Designing an antibody against 7,8-dihydroneopterin aldolase

How does an antibody grip a surface where greasy side chains sit among charges and exposed backbone groups? It has to cover the first without stranding the others. That was the problem posed by this site on 7,8-dihydroneopterin aldolase from Betaproteobacteria. All structures and outcomes here were computed, with a prediction rather than an assay deciding each comparison.

The target sequence was: MNNQIFISNLVVPITIGVPDWERAIPQSLFIDLNIILKKKDAFNSDNLEDTIDYGAVIELIKSLAETNKDTLLESFGEKIASKILQDYPAQSLTLKISKKKIITDADFVGIIINRSI

The starting antibody Fv, our first lead, was: VH: DVKLQESGGGSVKLGGSLKLSCVVSGFTFSDYYMSWVRQTPEKRLELVAVINTDGSKTYYPDNVKGRFTISRDNAENTLYLQMSSLKSEDTALYYCARSRQLHAGIDYWGQGTSVTVSS VL: DIQLTQSPASLAVSLGQRATISCRASQSVDYEGLSYMHWYQHKPGQPPKLLIKYATELVSGVPARFSGSGSGTDFTLNIHPVEEEDTATYYCQHTLKLPFTFGGGTKLEIK

Computed backbone of the complex, before any changes:
Amino acid sequence: MNNQIFISNLVVPITIGVPDWERAIPQSLFIDLNIILKKKDAFNSDNLEDTIDYGAVIELIKSLAETNKDTLLESFGEKIASKILQDYPAQSLTLKISKKKIITDADFVGIIINRSI
Amino acid sequence: DVKLQESGGGSVKLGGSLKLSCVVSGFTFSDYYMSWVRQTPEKRLELVAVINTDGSKTYYPDNVKGRFTISRDNAENTLYLQMSSLKSEDTALYYCARSRQLHAGIDYWGQGTSVTVSS
Amino acid sequence: DIQLTQSPASLAVSLGQRATISCRASQSVDYEGLSYMHWYQHKPGQPPKLLIKYATELVSGVPARFSGSGSGTDFTLNIHPVEEEDTATYYCQHTLKLPFTFGGGTKLEIK
């Protein structure tokens, strides 16, 4: 397994689903992301093209959340995964998207997407 | 380039009616929440109305509810504010405002259109 | 409704110094780890411009001399170093729940 970068507990505001509009509270998603780099020696080269700027990935995720319209959590997650694999030197990724559920026995519910080139 | 252009302001007597328009360009209008925000002569900013992306949901604060109607025509890239039963406190500069999400801040404002309500 | 109180109502700051503008909310505007507080710059003859979103996040294209801080009920906009073009009125706004409200504004002048 090649070296990887990660983002842990990224909080993004989003609109997803169809809540009671006038009494709506904001929605947040909690995102964990691991990306396996294409090049085995990416950490040895000191070359930006061989690694991934996690700041840029965070801004990509926030931008996708800001323009999100009436999509399922799964659809939103697939969009993130596809864009990262398309635009960055990533071999594979694991993307976990969680929602906080106050009225259940679980603290969070969500999905995990595994994608490879 | 994002552009929001308000029009339809003017002088109107107490109890009168006026319809404001905001023509937009440079973005996919149907993807965005829209609002009207007014600036009073005292320079206070007040939310006047909010509308969701397809126009199915609207919100009005109590002081304009029942008198103002926000609407949108996504095919014509135009936001509207129909005002009726106008009061002196409705005198303001009315801004068309764009937001990415309901709880997001306003990322673009128009130049505003002036409404004066006189006795 | 959540009320926002800005202070001071006006301030004059020497070129190159720090301007500090406060916004206090009547109840917390935090939810699930985010503060739903935003800052706008309004120059006469121009539309308002978003500077800071979610209390601390600098909007793309806004100079790094602008920064936001705070959480809960107490928020601050800092401008350092202050430049001539910063002469404007600054507004805070919360978007936690409807109706979204604005602070009364703070007028900044360069002396």
């Amino acid at each position: 397994m090649n070296n990887q970068i990660f983002i842990s507990n990224l909080v993004v505001p989003i609109t997803i689903g169809v809540p009671d509009w006038e009494r709506a509270i904001p929605q947040s998603l909690f995102i964990d992301l691991n990306i396996i780099l294409k090049k085995k020696d990416a950490f040895n080269s000191d070359n930006l093209e061989d690694t991934i700027d996690y700041g840029a990935v965070i801004e990509l995720i926030k931008s996708l959340a800001e323009t999100n319209k009436d999509t399922l959590l799964e659809s939103f997650g697939e969009k993130i995964a596809s864009k990262i694999l398309q635009d960055y030197p990533a071999q594979s990724l694991t993307l976990k998207i969680s929602k906080k559920k106050i009225i259940t026995d679980a603290d969070f519910v969500g999905i995990i997407i595994n994608r490879s080139i | 380039d994002v552009k929001l252009q308000e029009s339809g302001g003017g002088s109107v007597k107490l109890g009168g009616s006026l319809k404001l328009s905001c023509v937009v360009s440079g973005f996919t209008f149907s993807d965005y929440y829209m609002s009207w925000v007014r600036q009073t002569p005292e320079k206070r900013l007040e939310l006047v109305a909010v509308i969701n992306t397809d126009g199915s949901k609207t919100y009005y604060p109590d002081n304009v509810k029942g008198r103002f109607t926000i609407s949108r025509d996504n095919a014509e890239n135009t936001l509207y504010l129909q005002m009726s039963s106008l009061k002196s406190e409705d005198t303001a500069l009315y801004y068309c405002a764009r937001s990415r999400q309901l709880h997001a801040g306003i990322d673009y404002w128009g130049q505003g259109t002036s409404v004066t309500v006189s006795s | 409704d959540i009320q926002l109180t800005q202070s001071p109502a006006s301030l004059a700051v020497s070129l190159g110094q720090r301007a500090t503008i406060s916004c206090r909310a009547s109840q917390s505007v935090d939810y699930e780890g985010l503060s739903y507080m935003h800052w706008y710059q309004h120059k006469p003859g121009q539309p308002p411009k978003l500077l800071i979103k979610y209390a601390t996040e600098l909007v793309s294209g806004v100079p790094a001399r602008f920064s936001g801080s705070g959480s809960g009920t107490d928020f601050t906009l800092n401008i350092h170093p202050v430049e001539e073009e910063d002469t404007a009125t600054y507004y805070c706004q919360h978007t936690l729940k409807l109706p979204f409200t604005f602070g009364g504004g703070t007028k900044l002048e360069i002396k």

Numbering runs sequentially along each chain, rather than following an antibody scheme.

Trial 1. We began with heavy-chain R to E at position 100 and light-chain Y to E at position 36. The arginine had formed a salt bridge with target E66, and the tyrosine had rested on target P26. Basically, the pair pushed predicted binding far downward. No reliable pose emerged. One acid facing another, or a charge replacing a ring against proline, could each have been responsible.

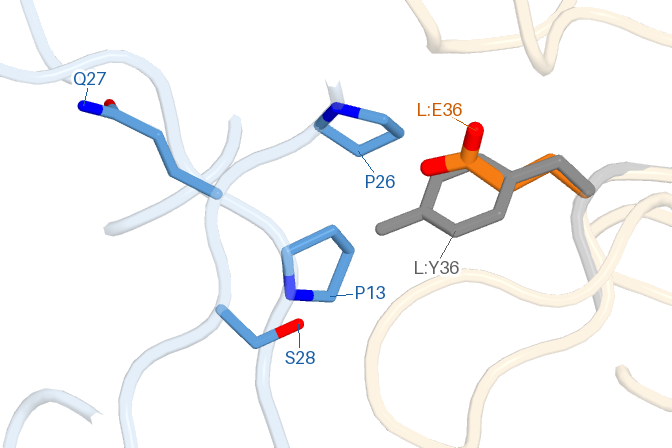
Light-chain Y to E at position 36, overlaid on the earlier pose near target P13 and P26, with the old side chain gray, the new orange and the target blue. In every panel, a dashed line is a polar contact in that particular model; the text goes by what most predictions agree on, which may be fewer bonds.

Trial 2. Next came heavy-chain Q to N at position 101 and light-chain E to F at position 32. The glutamine had hydrogen-bonded to target T15 and the backbone of A65 and E66; the glutamate had bonded to target S28's backbone and touched K100. Against the current lead, this variant likely lost heavily on binding. Its placement was uncertain. Shortening one side chain and making the other nonpolar may have cost hydrogen bonds.

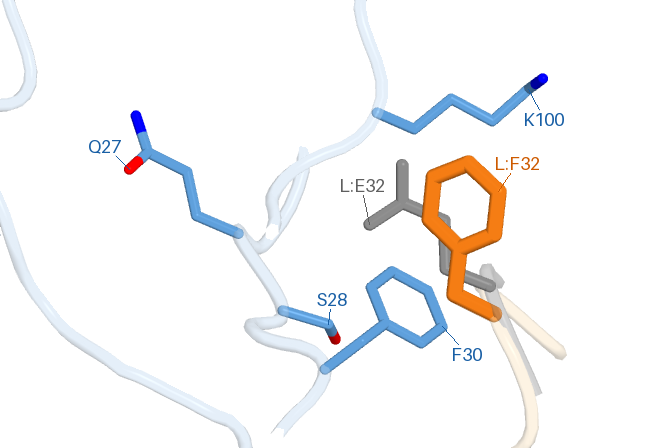
Light-chain E to F at position 32, near target S28, F30 and K100.

Trial 3. Here we had heavy-chain T to I at position 58 and light-chain Y to D at position 54. The threonine had made a backbone hydrogen bond with target W21, while the tyrosine lay against target P13. The antibody carrying both was predicted to bind far worse than the current lead, with no dependable pose. Isoleucine keeps its backbone groups, so the lost ring seemed the likelier cause, though neither mutation was tested alone.

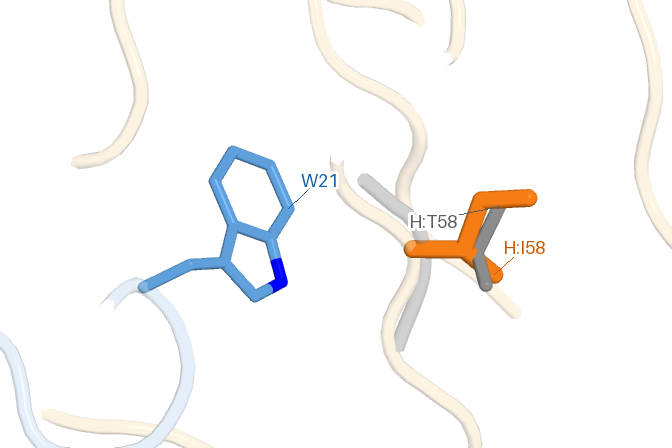
Heavy-chain T to I at position 58, overlaid on the earlier pose beside target W21.

Trial 4. Both mutations were heavy-chain: N to Q at position 52, which had touched target W21, and H to A at position 103, which had covered target I25 and P26. Modelled binding fell steeply, and the antibody could not be placed with confidence. Alanine may have left a gap, or the longer amide may have crowded the tryptophan.

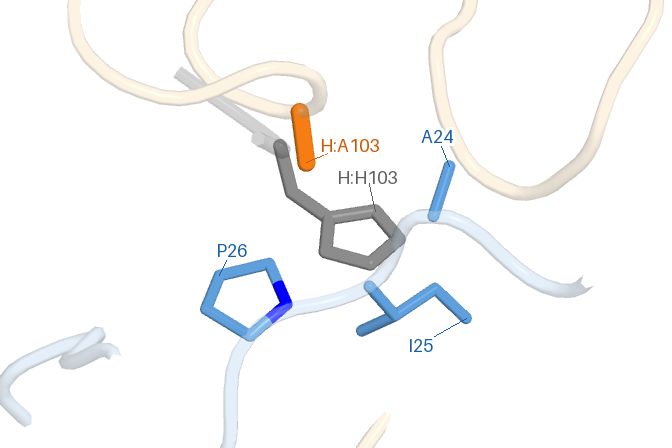
Heavy-chain H to A at position 103, near target A24, I25 and P26.

Trial 5. Heavy-chain Q to N at position 101 returned, now with heavy-chain H to F at position 103. The old residues had bonded to target T15, A65 and E66 and covered target I25 and P26, respectively. Against the current lead, this likely tied on binding and was not kept. Asparagine retained the bonds to T15 and E66, while phenylalanine also reached target A24. That tolerance cast suspicion on the light-chain phenylalanine in trial 2.

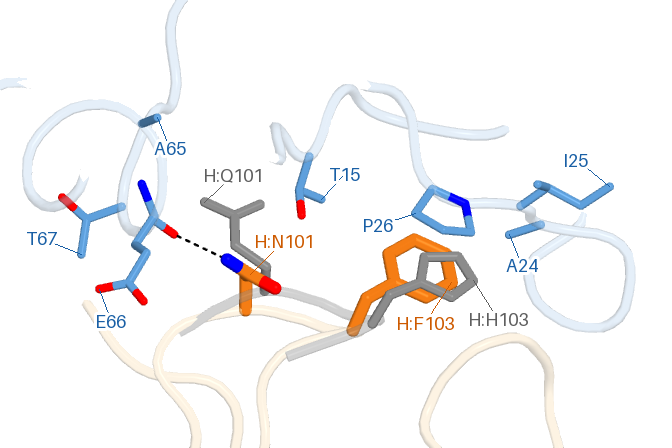
Heavy-chain Q to N at position 101 and H to F at position 103, near target T15, I25, P26 and E66.

Trial 6. The light chain received Y to L at position 36, which had contacted target P26, and L to Y at position 98, which had only grazed target W21. This antibody was predicted to underperform the current lead badly, and no convincing pose formed. Perhaps leucine could not replace a flat ring against proline, or the new tyrosine was too bulky.

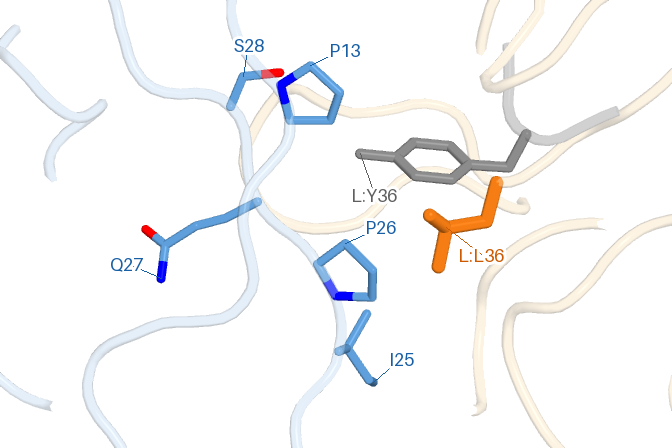
Light-chain Y to L at position 36, near target P13 and P26.

Trial 7. We combined heavy-chain R to N at position 100, the salt-bridge partner of target E66, with light-chain Y to H at position 31, which had leaned on target I25 and P26. Basically, predicted binding went upward, and this became the current lead. Asparagine still touched E66, so that salt bridge was evidently dispensable. Histidine stayed against P26 and added a hydrogen bond to its backbone, a plausible source of the gain.

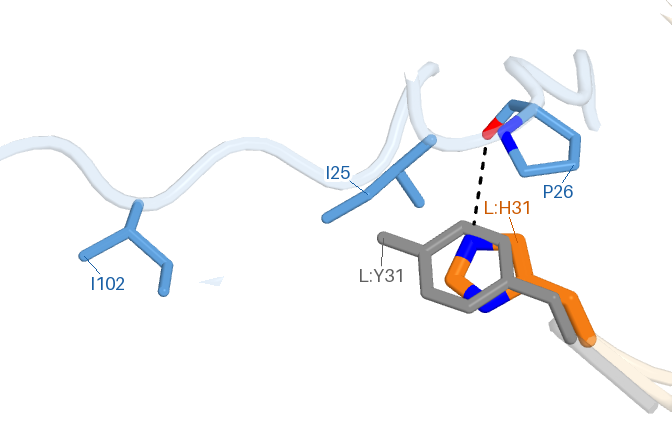
Light-chain Y to H at position 31, near target I25 and P26.

Trial 8. Heavy-chain N to H at position 100 accompanied light-chain L to I at position 34. The old residues had touched target E66 and target V11 and P13, respectively. Against the current lead, the pair likely won on binding, and both were carried forward. Histidine remained on E66 and isoleucine added target V12, although heavy-chain Y59 left target W21. The differently branched side chain may have fitted this nonpolar strand better.

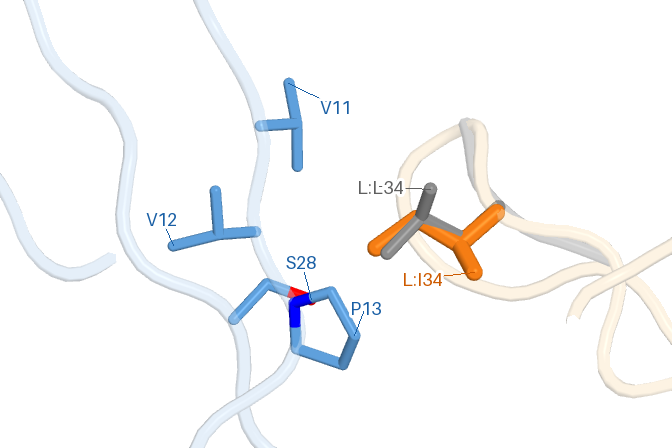
Light-chain L to I at position 34, near target V11, V12 and P13.

Trial 9. Then came heavy-chain H to I at position 103, which by now spanned target A24, I25 and P26, and light-chain Y to M at position 36, also on P26. The resulting antibody fell far short of the current lead in predicted binding, without a trustworthy pose. Both mutations removed rings from the same proline, possibly leaving it poorly covered.

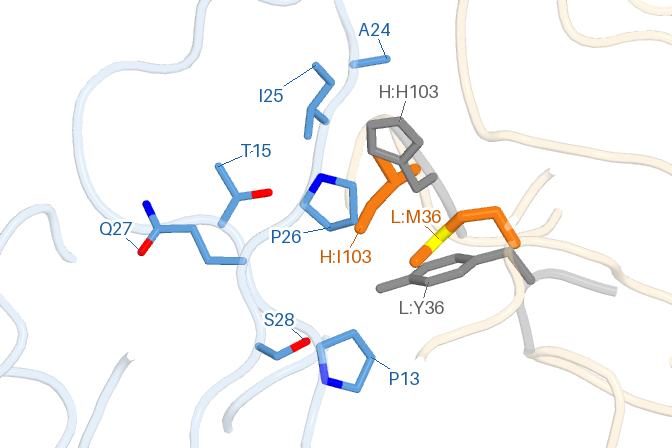
Heavy-chain H to I at position 103 and light-chain Y to M at position 36, around target P26.

Trial 10. We paired heavy-chain H to M at position 103, over target A24, I25 and P26, with light-chain I to V at position 34, over target V11, V12 and P13. Predicted binding went essentially nowhere, so the current lead stayed. Methionine preserved all three contacts, suggesting that a ring was optional there. Valine reached only P13, but heavy-chain Y59 and light-chain L98 gained contact with target W21, perhaps compensating.

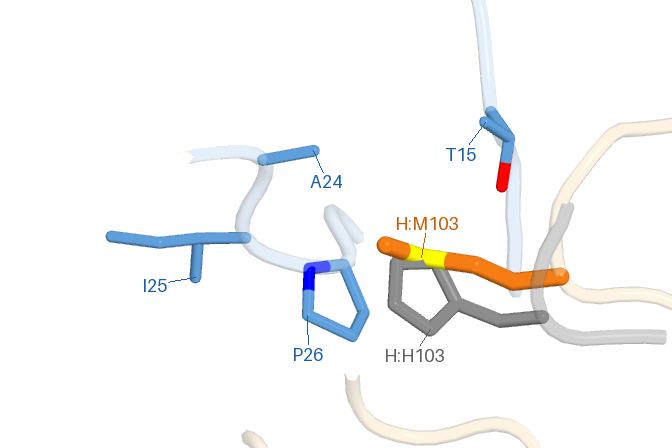
Heavy-chain H to M at position 103, near target A24, I25 and P26.

Trial 11. The heavy chain took Q to K at position 101 and H to F at position 103. Glutamine had touched target I14 and bonded to the backbone of T15, A65 and E66; histidine had covered target A24 through P26. Against the current lead, this was a likely tie on binding and was set aside. Phenylalanine covered the same patch, while lysine touched T15 and bonded to target N68's backbone. Another hydrogen-bond donor could apparently serve.

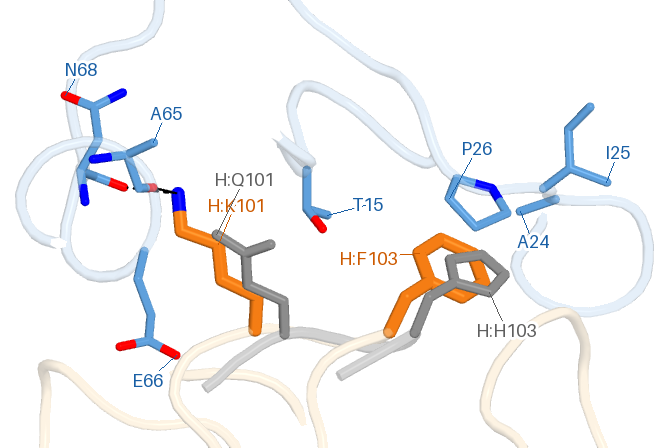
Heavy-chain Q to K at position 101 and H to F at position 103, near target T15, P26 and N68.

Trial 12. Heavy-chain Q to Y at position 101 came with light-chain Y to H at position 54. Those residues had supplied the bonds to target T15, A65 and E66 and a ring against target P13. This antibody underperformed the current lead in modelled binding. The new tyrosine merely brushed P13 and T15, and histidine scarcely reached P13. Lost hydrogen bonds and looser packing probably both mattered.

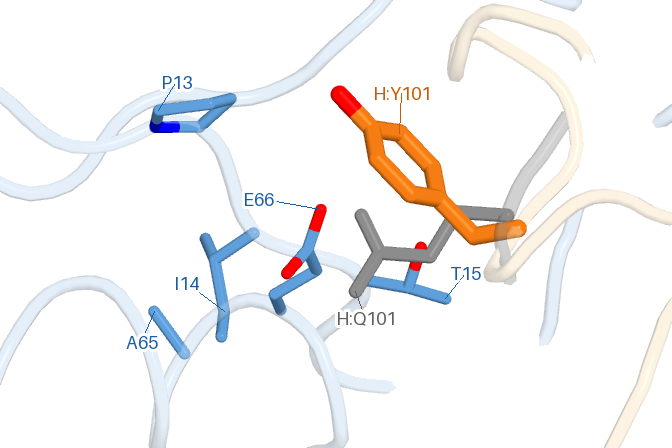
Heavy-chain Q to Y at position 101, near target P13, T15 and E66.

Trial 13. Two light-chain mutations followed: I to M at position 34, on target V11 through P13, and Y to K at position 36, on target P26. They drove predicted binding sharply downward, leaving the pose unresolved. Every replacement of light-chain Y36 had now accompanied a collapse, suggesting that its ring mattered, although each came with a second mutation.

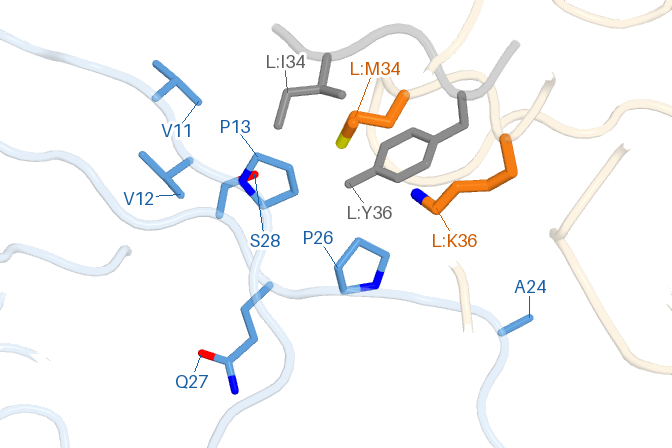
Light-chain I to M at position 34 and Y to K at position 36, near target V11, P13 and P26.

Trial 14. We tried heavy-chain K to Q at position 57, which had lain against target W21, and heavy-chain Q to I at position 101, the partner of target T15, A65 and E66. Against the current lead, this likely lost on binding. The new glutamine kept W21 and bonded to target P19's backbone. Isoleucine touched target P13, I14 and T15 but made no hydrogen bonds, so packing alone seemed a poor substitute.

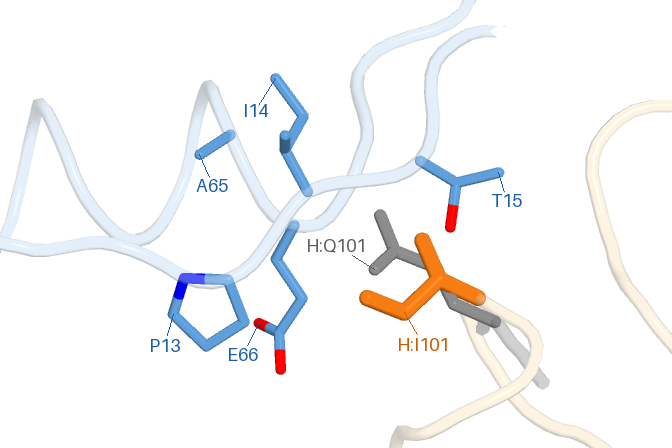
Heavy-chain Q to I at position 101, near target P13, I14 and T15.

Trial 15. The light chain received H to K at position 31 and E to N at position 32. Histidine had bonded to target P26's backbone; glutamate had bonded to target S28 and touched F30. This variant was predicted to bind less well than the current lead. Asparagine still touched S28 and F30 but bonded to target K100 instead, while lysine only skimmed target I25, P26 and S28. Losing histidine's snug contact may have hurt.

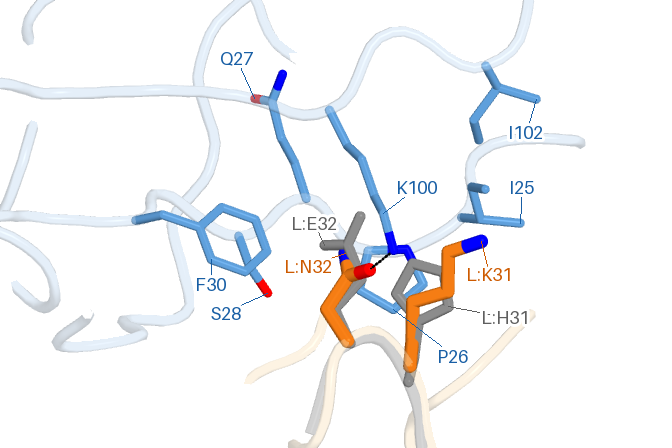
Light-chain H to K at position 31 and E to N at position 32, near target P26, S28 and K100.

Trial 16. Heavy-chain Y to D at position 33 joined light-chain G to E at position 33. The tyrosine had pressed on target W21, while the glycine had no lasting contact. Basically, the pair pushed predicted binding upward, giving a new current lead. Aspartate hardly touched W21, but glutamate lay against target V11 and F30, presumably through its methylene groups. Light-chain E32 left F30 and shifted its bonding to target S28's backbone. The added coverage may have outweighed the lost ring.

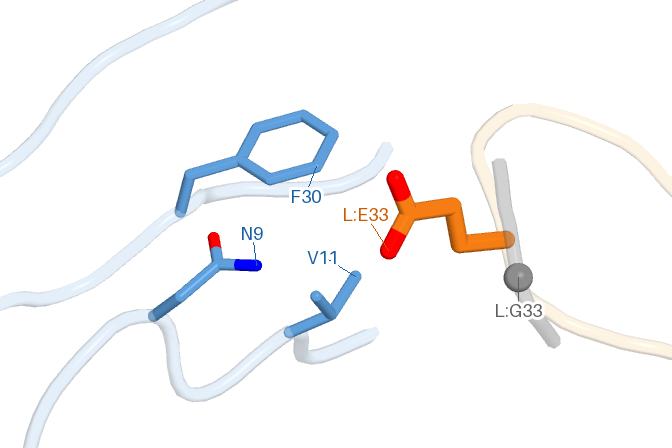
Light-chain G to E at position 33, near target N9, V11 and F30.

Trial 17. We took heavy-chain L to S at position 102, which had contacted target W21, with light-chain I to L at position 34, then touching target V11 and P13. Against the current lead, this likely lost on binding. Serine made only glancing contact with W21, and light-chain H31 lost its packing on target P26. Leucine actually added target V12, so the shrunken heavy-chain residue seemed the more plausible cause.

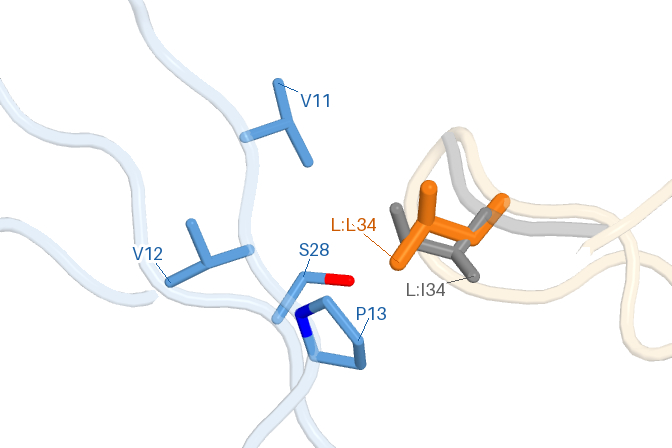
Light-chain I to L at position 34, near target V11, V12 and P13.

The best design was therefore that of trial 16, predicted to bind far better than the start, with moderate confidence in its interface. It carried heavy-chain D33 and H100 and light-chain H31, E33 and I34.

Its sequence was: VH: DVKLQESGGGSVKLGGSLKLSCVVSGFTFSDYDMSWVRQTPEKRLELVAVINTDGSKTYYPDNVKGRFTISRDNAENTLYLQMSSLKSEDTALYYCARSHQLHAGIDYWGQGTSVTVSS VL: DIQLTQSPASLAVSLGQRATISCRASQSVDHEEISYMHWYQHKPGQPPKLLIKYATELVSGVPARFSGSGSGTDFTLNIHPVEEEDTATYYCQHTLKLPFTFGGGTKLEIK

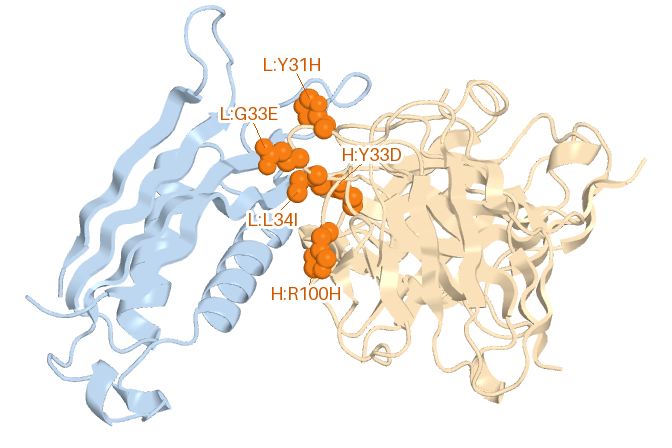
The final complex, with the target pale blue, the antibody pale orange and side chains differing from the start as orange spheres.

So what did this target want? Remembering that mutations always came in pairs, the predictions favored covering its prolines with light-chain Y36 and Y54, and with light-chain H31, which also bonded to backbone. Heavy-chain position 103 accepted H, F or M over target I25 and P26. The target's V11, P13 and F30 suited a branched nonpolar residue at light-chain position 34 and glutamate at 33, while target W21 stayed covered by heavy-chain V50, N52, K57 and L102.

On the polar side, the predictions favored a flexible hydrogen-bond donor at heavy-chain position 101, glutamate at light-chain position 32 beside target S28, and histidine at heavy-chain position 100. Light-chain K53 and E57 kept their salt bridges to target E66 and K62. The predictions argued against replacing the light-chain tyrosines, cutting heavy-chain positions 102 or 103 down to small residues, placing an acid opposite target E66, or trading backbone hydrogen bonds for nonpolar bulk.